The target is an RNA-binding protein from the Terrabacteria group, possibly a single domain of it.

Target sequence: MRLDKYLKNVGIVKRRTLAKRLSDEGNVRVNGSIAKPSSDVKPGDRIRLQIGMQTAEYEVLELSERAVPKSEREGYARMVHSERARPLNDL

Starting minibinder sequence: GPLKPAKLIEAIKKAAKKGKKGYGNIEDVILEYEDGKIKPFELLQYSVQIFLKKYSLKLFIEVLKMMIDALADSPEAKEYLKKMLKKAKEQQ

The two are predicted to dock like this:
């Protein structure tokens, strides 16, 4: 399944255009490699994203051809890591 | 003194317009603020961090001066920005 479609359908990003921008900027990795919006994803893959100041890593559990309701998203993606960059206090 | 979000976002957007490239990161942190994921002062700090990474030292100093002027009503924001400006000038 296309990476950008997966990220949007499981609710990791709100819009498919955001997924495309993040991928084009090199802010999305699949199994350690920088990914394109059209990159194929499958169950067992690891996806790492950087959005703003947050980095999160997800395991792909299940694919969905349609948007997944918020209450069901745990069956499709598991967050395995999340961190936020520390705010800059000093140079 | 409380940092007013509308003034902060306006100042950040104006500072971002001084650069000619790639402000998706600025849009992302503004959205994180609007989603309640970060506080107003954190939005200020993250915006400065993005400008430091993306701008030349000369442009970074210029935008810090602009933001100090725009956020003068917030003592906390003013103090932070002046500290950053002082240290940026020391690197010239």
């Amino acid at each position: 399944m296309r990476l950008d479609k997966y990220l949007k359908n499981v609710g990791i990003v709100k819009r498919r255009t955001l997924a495309k921008r993040l991928s084009d900027e090199g802010n999305v990795r699949v199994n350690g490699s920088i990914a394109k919006p059209s990159s194929d994803v499958k169950p067992g893959d690891r996806i790492r994203l950087q959005i703003g100041m947050q980095t999160a890593e997800y395991e792909v559990l299940e694919l969905s051809e349609r948007a997944v309701p918020k209450s069901e998203r745990e069956g499709y993606a598991r967050m395995v890591h999340s961190e936020r960059a520390r705010p800059l206090n000093d140079l | 003194g409380p940092l007013k979000p509308a003034k902060l976002i306006e100042a950040i957007k104006k500072a971002a317009k001084k650069g000619k490239k790639g402000y998706g990161n600025i849009e992302d942190v503004i959205l994180e603020y609007e989603d309640g994921k970060i506080k107003p002062f954190e939005l200020l700090q993250y915006s400065v961090q993005i400008f430091l990474k993306k701008y030349s030292l000369k442009l970074f100093i210029e935008v810090l001066k602009m933001m100090i002027d725009a956020l003068a009503d917030s003592p906390e924001a003013k103090e932070y920005l002046k500290k950053m400006l002082k240290k940026a000038k020391e690197q010239q």

All structures and changes in binding described here come from prediction, not measurement.

The first variant carried Val29His/Phe60Ile, and its predicted effect was strongly negative against the incumbent, the best design so far, which here was the starting binder. Val29, in the binder's second helix, had rested against the target's Gly52 and Met53, while Phe60, in the fourth, only grazed target Leu91. The variant could not be placed reliably on the target. A larger, polar histidine may have suited the Met53 surface poorly, or losing the phenylalanine may have disturbed the binder's fold.

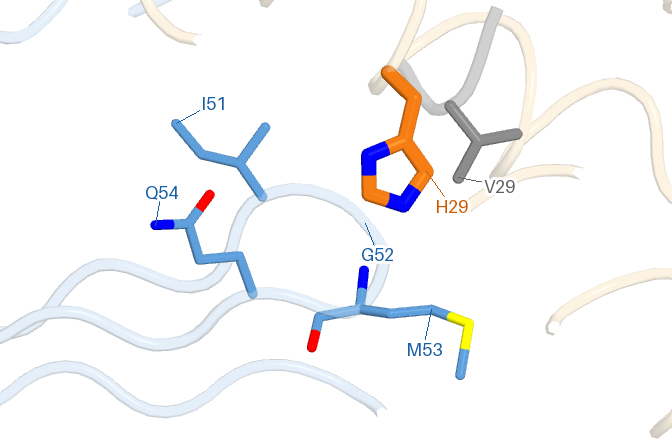
Val29His beside target Ile51, Gly52, Met53 and Gln54, with the old side chain in gray, the new one in orange and target residues in blue. Here and below, any dashes link polar atoms that lie close in one sampled model; the text counts only contacts that most of the models share.

Tyr80His had a negative predicted effect. From the fifth helix, Tyr80 had lain against the target's Leu88 and Asn89 and hydrogen-bonded to the Leu88 backbone. With histidine the binding mode was uncertain, perhaps because the shorter side chain could neither reach that backbone nor cover as much of the loop.

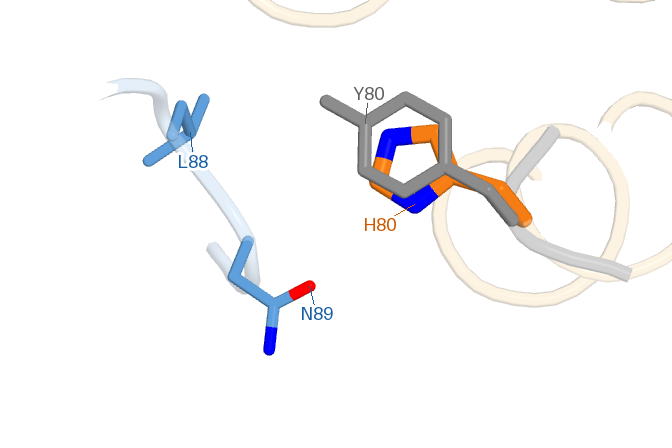
Tyr80His with target Leu88 and Asn89.

With Asn25Ser, the predicted effect was neutral, and the incumbent stayed. Asn25, in the second helix, had only brushed the target's Arg21, and serine made similarly faint contact with Arg21 and Gly52. Elsewhere, binder Asp28 gained a hydrogen bond to the target's Gly52 backbone and Gln49 met target Met53, while Glu32 lost its bond to the Met53 backbone. Position 25 apparently contributed little in this arrangement.

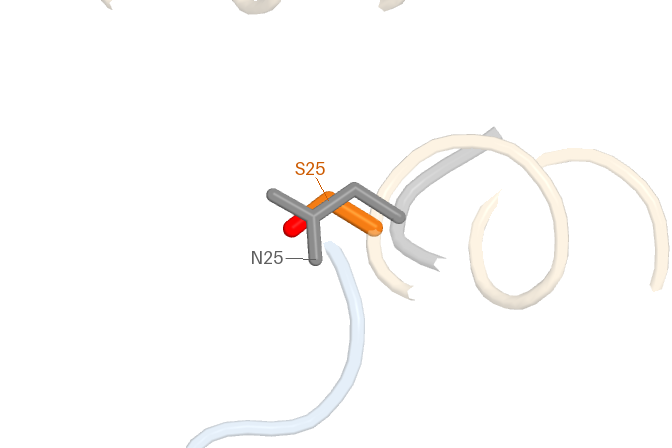
Asn25Ser, with no target residue near enough to be drawn.

For Gln49Asn, the predicted effect was large and negative. Gln49, in the third helix, had leaned against the target's Leu88, and the variant had no dependable placement. Asparagine keeps the amide but is a methylene shorter, which suggests that reach mattered here.

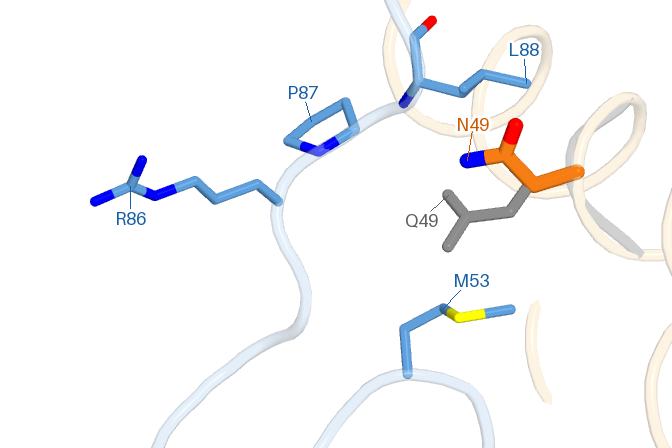
Gln49Asn laid onto the earlier design's pose, with target Met53, Arg86, Pro87 and Leu88.

Gly24Val came next, with a negative predicted effect. Gly24, near the start of the second helix, had made only glancing contact with the target's Arg21, and the variant's position on the target was unresolved. That contact explains little, though a branched side chain may have been hard to accommodate as the helix then lay.

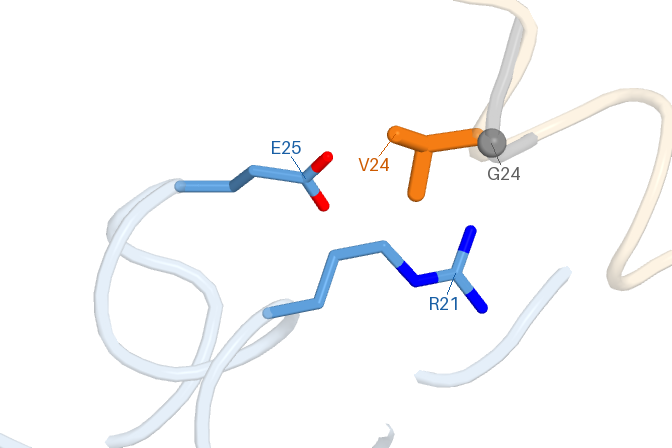
Gly24Val near target Arg21 and Glu25.

The predicted effect of Tyr46Phe was negative. Tyr46, in the third helix, had nestled among the target's Met53, Arg84, Ala85 and Pro87 and hydrogen-bonded to the Ala85 backbone. No reliable complex emerged with phenylalanine. Because the mutation removes only the hydroxyl, that hydrogen bond probably helped hold the ring in place.

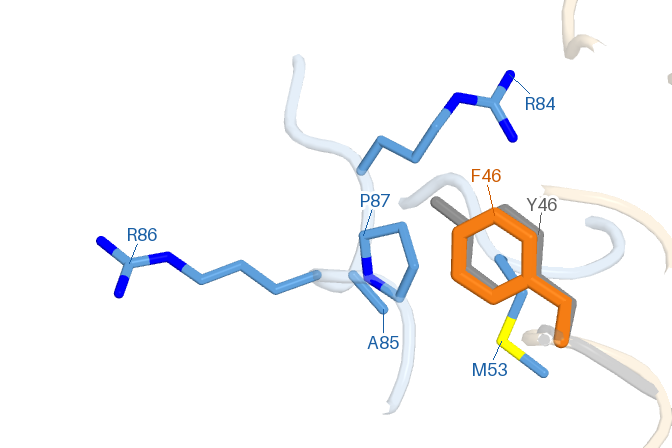
Tyr46Phe laid onto the earlier design's pose, with target Met53, Arg84, Ala85, Arg86 and Pro87.

Lys4Asp/Lys83Arg had a negligible predicted effect and was not kept. Position 4, in a loop, made no lasting target contact with either residue. In the fifth helix, Arg83 bonded to the backbone of target Asn89 just as lysine had, so either long, basic donor seemed adequate. Binder Gln49 gained contact with target Met53, while Glu32 and Gln45 lost their hydrogen bonds to Met53 and Asn89, respectively.

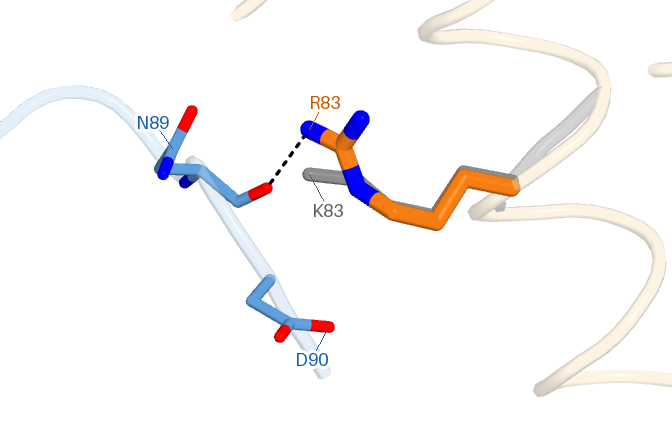
Lys83Arg with target Asn89 and Asp90.

Tyr46Gln produced a strongly negative predicted effect. Glutamine can donate a hydrogen bond, but it lacks the broad ring that had lain between the target's Met53 and Pro87, and the variant found no convincing pose. Taken with the milder loss from phenylalanine, this suggested that both ring and hydroxyl contributed.

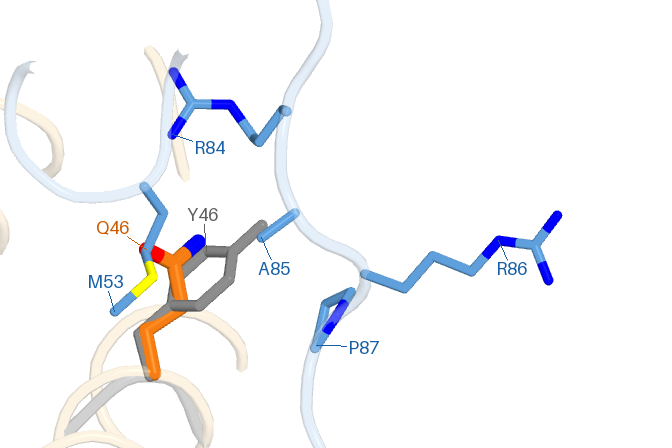
Tyr46Gln laid onto the earlier design's pose, with target Met53, Arg84, Ala85, Arg86 and Pro87.

For Lys37Asp the predicted effect was negative. Binder Lys37 sat in a loop, just skimming the target's Arg84, and the variant could not be positioned with confidence. The contacts do not explain this, since an acid near an arginine might have seemed favorable.

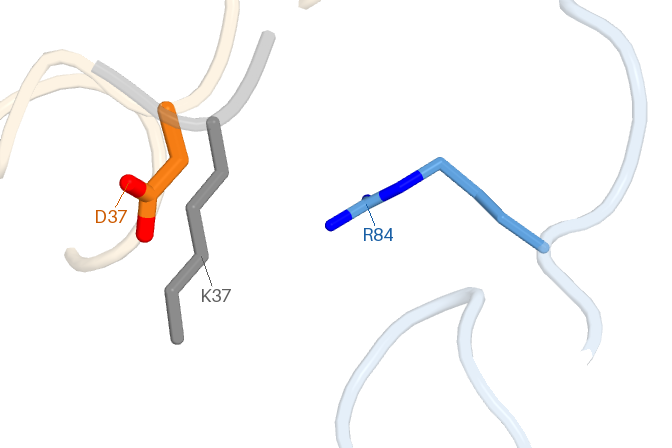
Lys37Asp near target Arg84.

Val29Ser had a negative predicted effect. Serine gave up the methyl groups with which valine had met the target's Gly52 and Met53, and the binding mode became uncertain. Like the earlier histidine variant, this was consistent with a preference for a compact, nonpolar side chain, now without another mutation to cloud the comparison.

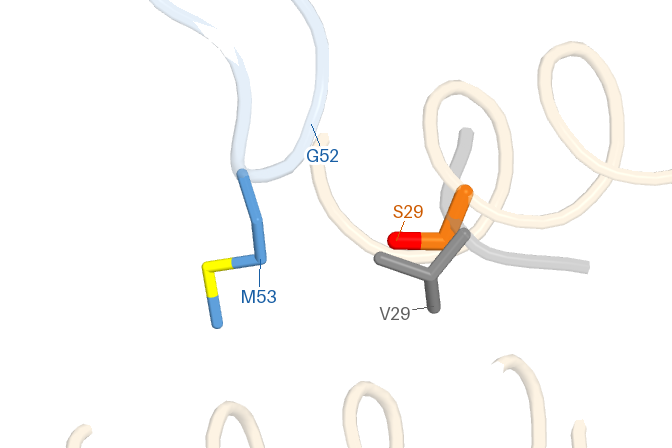
Val29Ser with target Gly52 and Met53.

The predicted effect of Asp28Ile was positive, and this variant became the incumbent. In the second helix, Asp28 had formed a salt bridge with the target's Arg21 and touched Ile51 and Gly52. Isoleucine gave up the salt bridge, kept the other contacts and reached target Leu18 and Leu22. Covering this hydrophobic patch was plausibly worth more than the charge pair.

The surroundings changed too. The backbones of binder Tyr23 and Gly24 now hydrogen-bonded to target Glu25, and Asn25 bonded to the target's Gly52 backbone. Meanwhile, binder Ile38 and Tyr46 lost contact with target Arg84, and Glu32 lost its bond to the Met53 backbone.

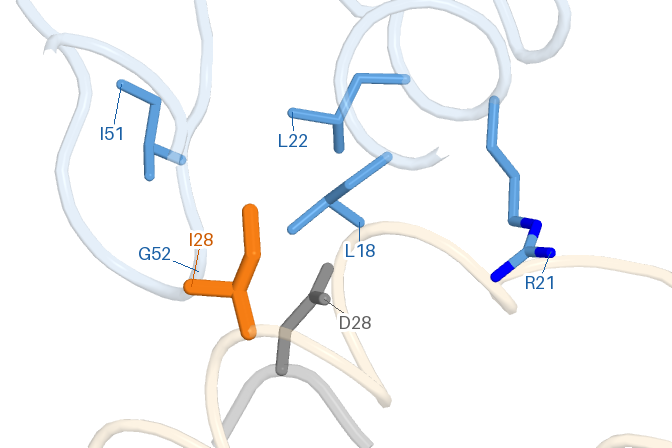
Asp28Ile among target Leu18, Arg21, Leu22, Ile51 and Gly52.

Made on this new incumbent, Asn25Ser/Lys53Leu had a strongly negative predicted effect. Asn25 had been touching the target's Gly52 and bonding to its backbone, and Lys53, in the third helix, had been hydrogen-bonded to target Gln50. The variant had no trustworthy placement. Leucine cannot make lysine's bond, and serine, tolerated when position 25 did little, may now have been too short. Neither mutation could be blamed individually.

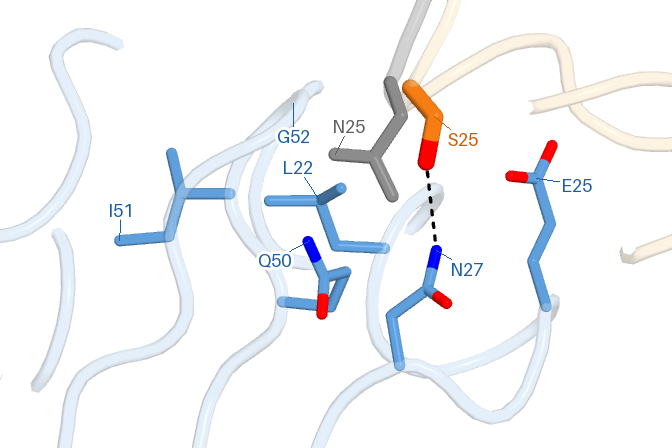
Asn25Ser with target Leu22, Glu25, Asn27, Gln50, Ile51 and Gly52.

Gly24Val was then tried alongside Ile28, and its predicted effect was strongly positive, making it the incumbent. Valine kept glycine's backbone hydrogen bond to target Glu25 and added side-chain contact with Arg21, Leu22 and Glu25. Binder Ile28 lost touch with target Leu18 and Leu22, while Tyr46 regained its bond to the Ala85 backbone. The same mutation had been unfavorable in the starting binder, so Asp28Ile had probably seated this end of the helix where a valine could fill space against the target. A mutation's value can depend on its neighbors.

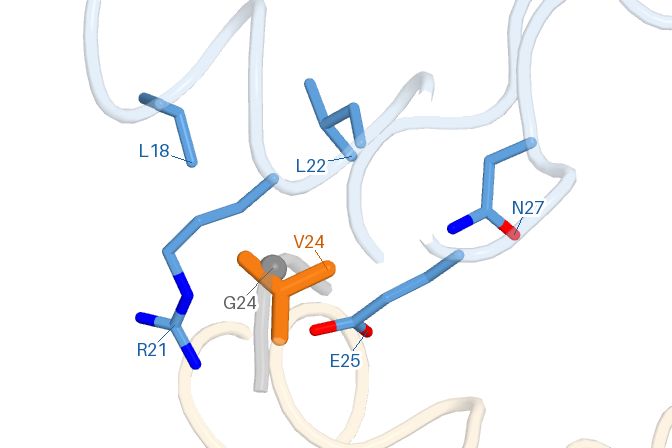
Gly24Val with target Leu18, Arg21, Leu22, Glu25 and Asn27.

Asn25Leu gave a negative predicted effect. By now, binder Asn25 was hydrogen-bonding to the target's Asn27 and to the backbones of Gln50 and Gly52. Leucine lay against those same residues and Ile51 but formed none of the bonds. It likely covered polar groups without satisfying them, a cost that the extra nonpolar contact did not repay.

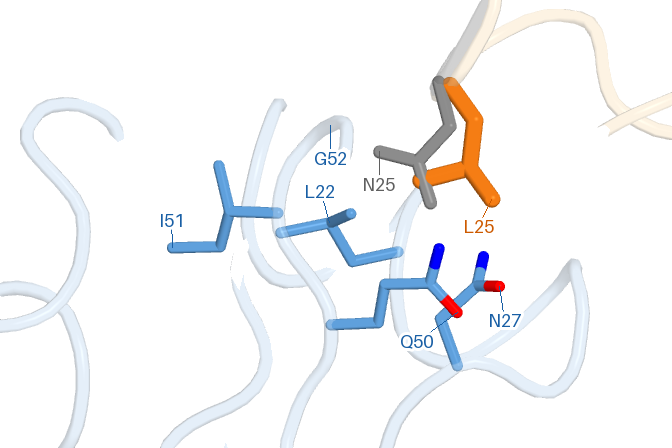
Asn25Leu with target Leu22, Asn27, Gln50, Ile51 and Gly52.

For Tyr23Lys/Glu34Lys the predicted effect was positive, and both mutations passed into the incumbent. Lys23 retained tyrosine's backbone hydrogen bond to target Glu25, and nearby binder Lys21 came to rest against that glutamate. Position 34, farther along the second helix, had no persistent target contact before or after. Added positive charge near Glu25 may have helped, but the contacts changed little and the gain could not be assigned to either mutation.

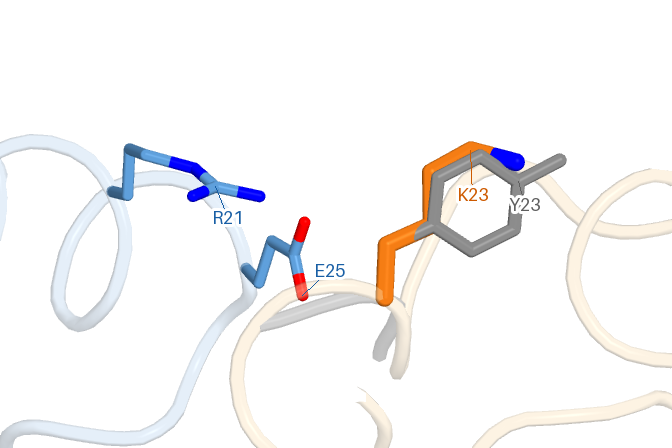
Tyr23Lys near target Arg21 and Glu25.

Gln91Met was neutral in its predicted effect and was not carried forward. At the end of the fifth helix, glutamine and methionine alike only brushed the target's Leu91, probably too lightly for the added hydrophobicity to matter.

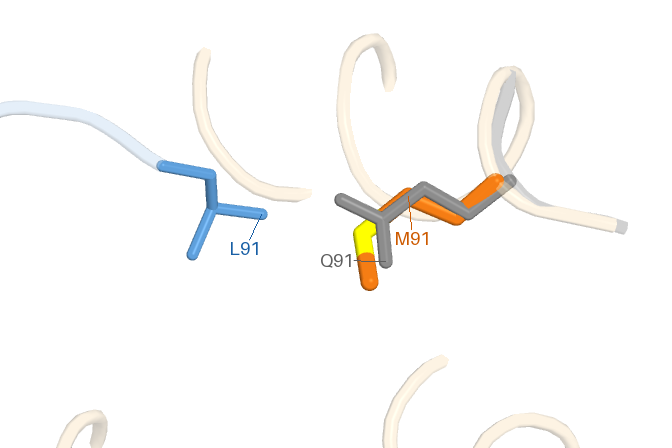
Gln91Met near target Leu91.

The best design overall combined Tyr23Lys/Gly24Val/Asp28Ile/Glu34Lys. Its modelled interface was confident, and its predicted binding was far better than that of the starting binder.

Final sequence: GPLKPAKLIEAIKKAAKKGKKGKVNIEIVILEYKDGKIKPFELLQYSVQIFLKKYSLKLFIEVLKMMIDALADSPEAKEYLKKMLKKAKEQQ

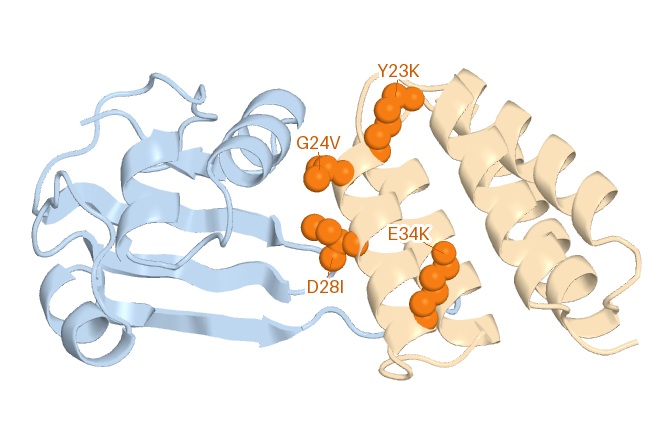
The whole final complex, with the target in pale blue, the binder in pale orange and the side chains that differ from the start as orange spheres.

Against this target, the predictions favored nonpolar side chains along the binder's second helix: isoleucine at 28 and a compact valine at 29 beside the target's Gly52 and Met53, and, once Ile28 was present, valine at 24 against target Arg21, Leu22 and Glu25. Polar contacts framed this patch. The binder backbone at 22 to 24 bonded to target Glu25, and position 25 favored asparagine's amide for target Asn27 and the Gly52 backbone. Binder Glu27 and Glu32 paired with target Arg21 and Arg84, and Lys53 and Lys54 reached target Gln50 and Asn27, though none of these was tested alone.

Along the target's C-terminal loop, the predictions favored side chains that both cover surface and reach backbone groups: tyrosine at 46 for Ala85, glutamine at 49 for Arg86 and Leu88, tyrosine at 80 for Leu88, and lysine or arginine at 83 for Asn89. They disfavored shortening the side chains at 49 and 80, removing the ring or hydroxyl at 46, a polar residue at 29, aspartate at 37, and a purely hydrophobic residue at 25 once its hydrogen bonds had formed.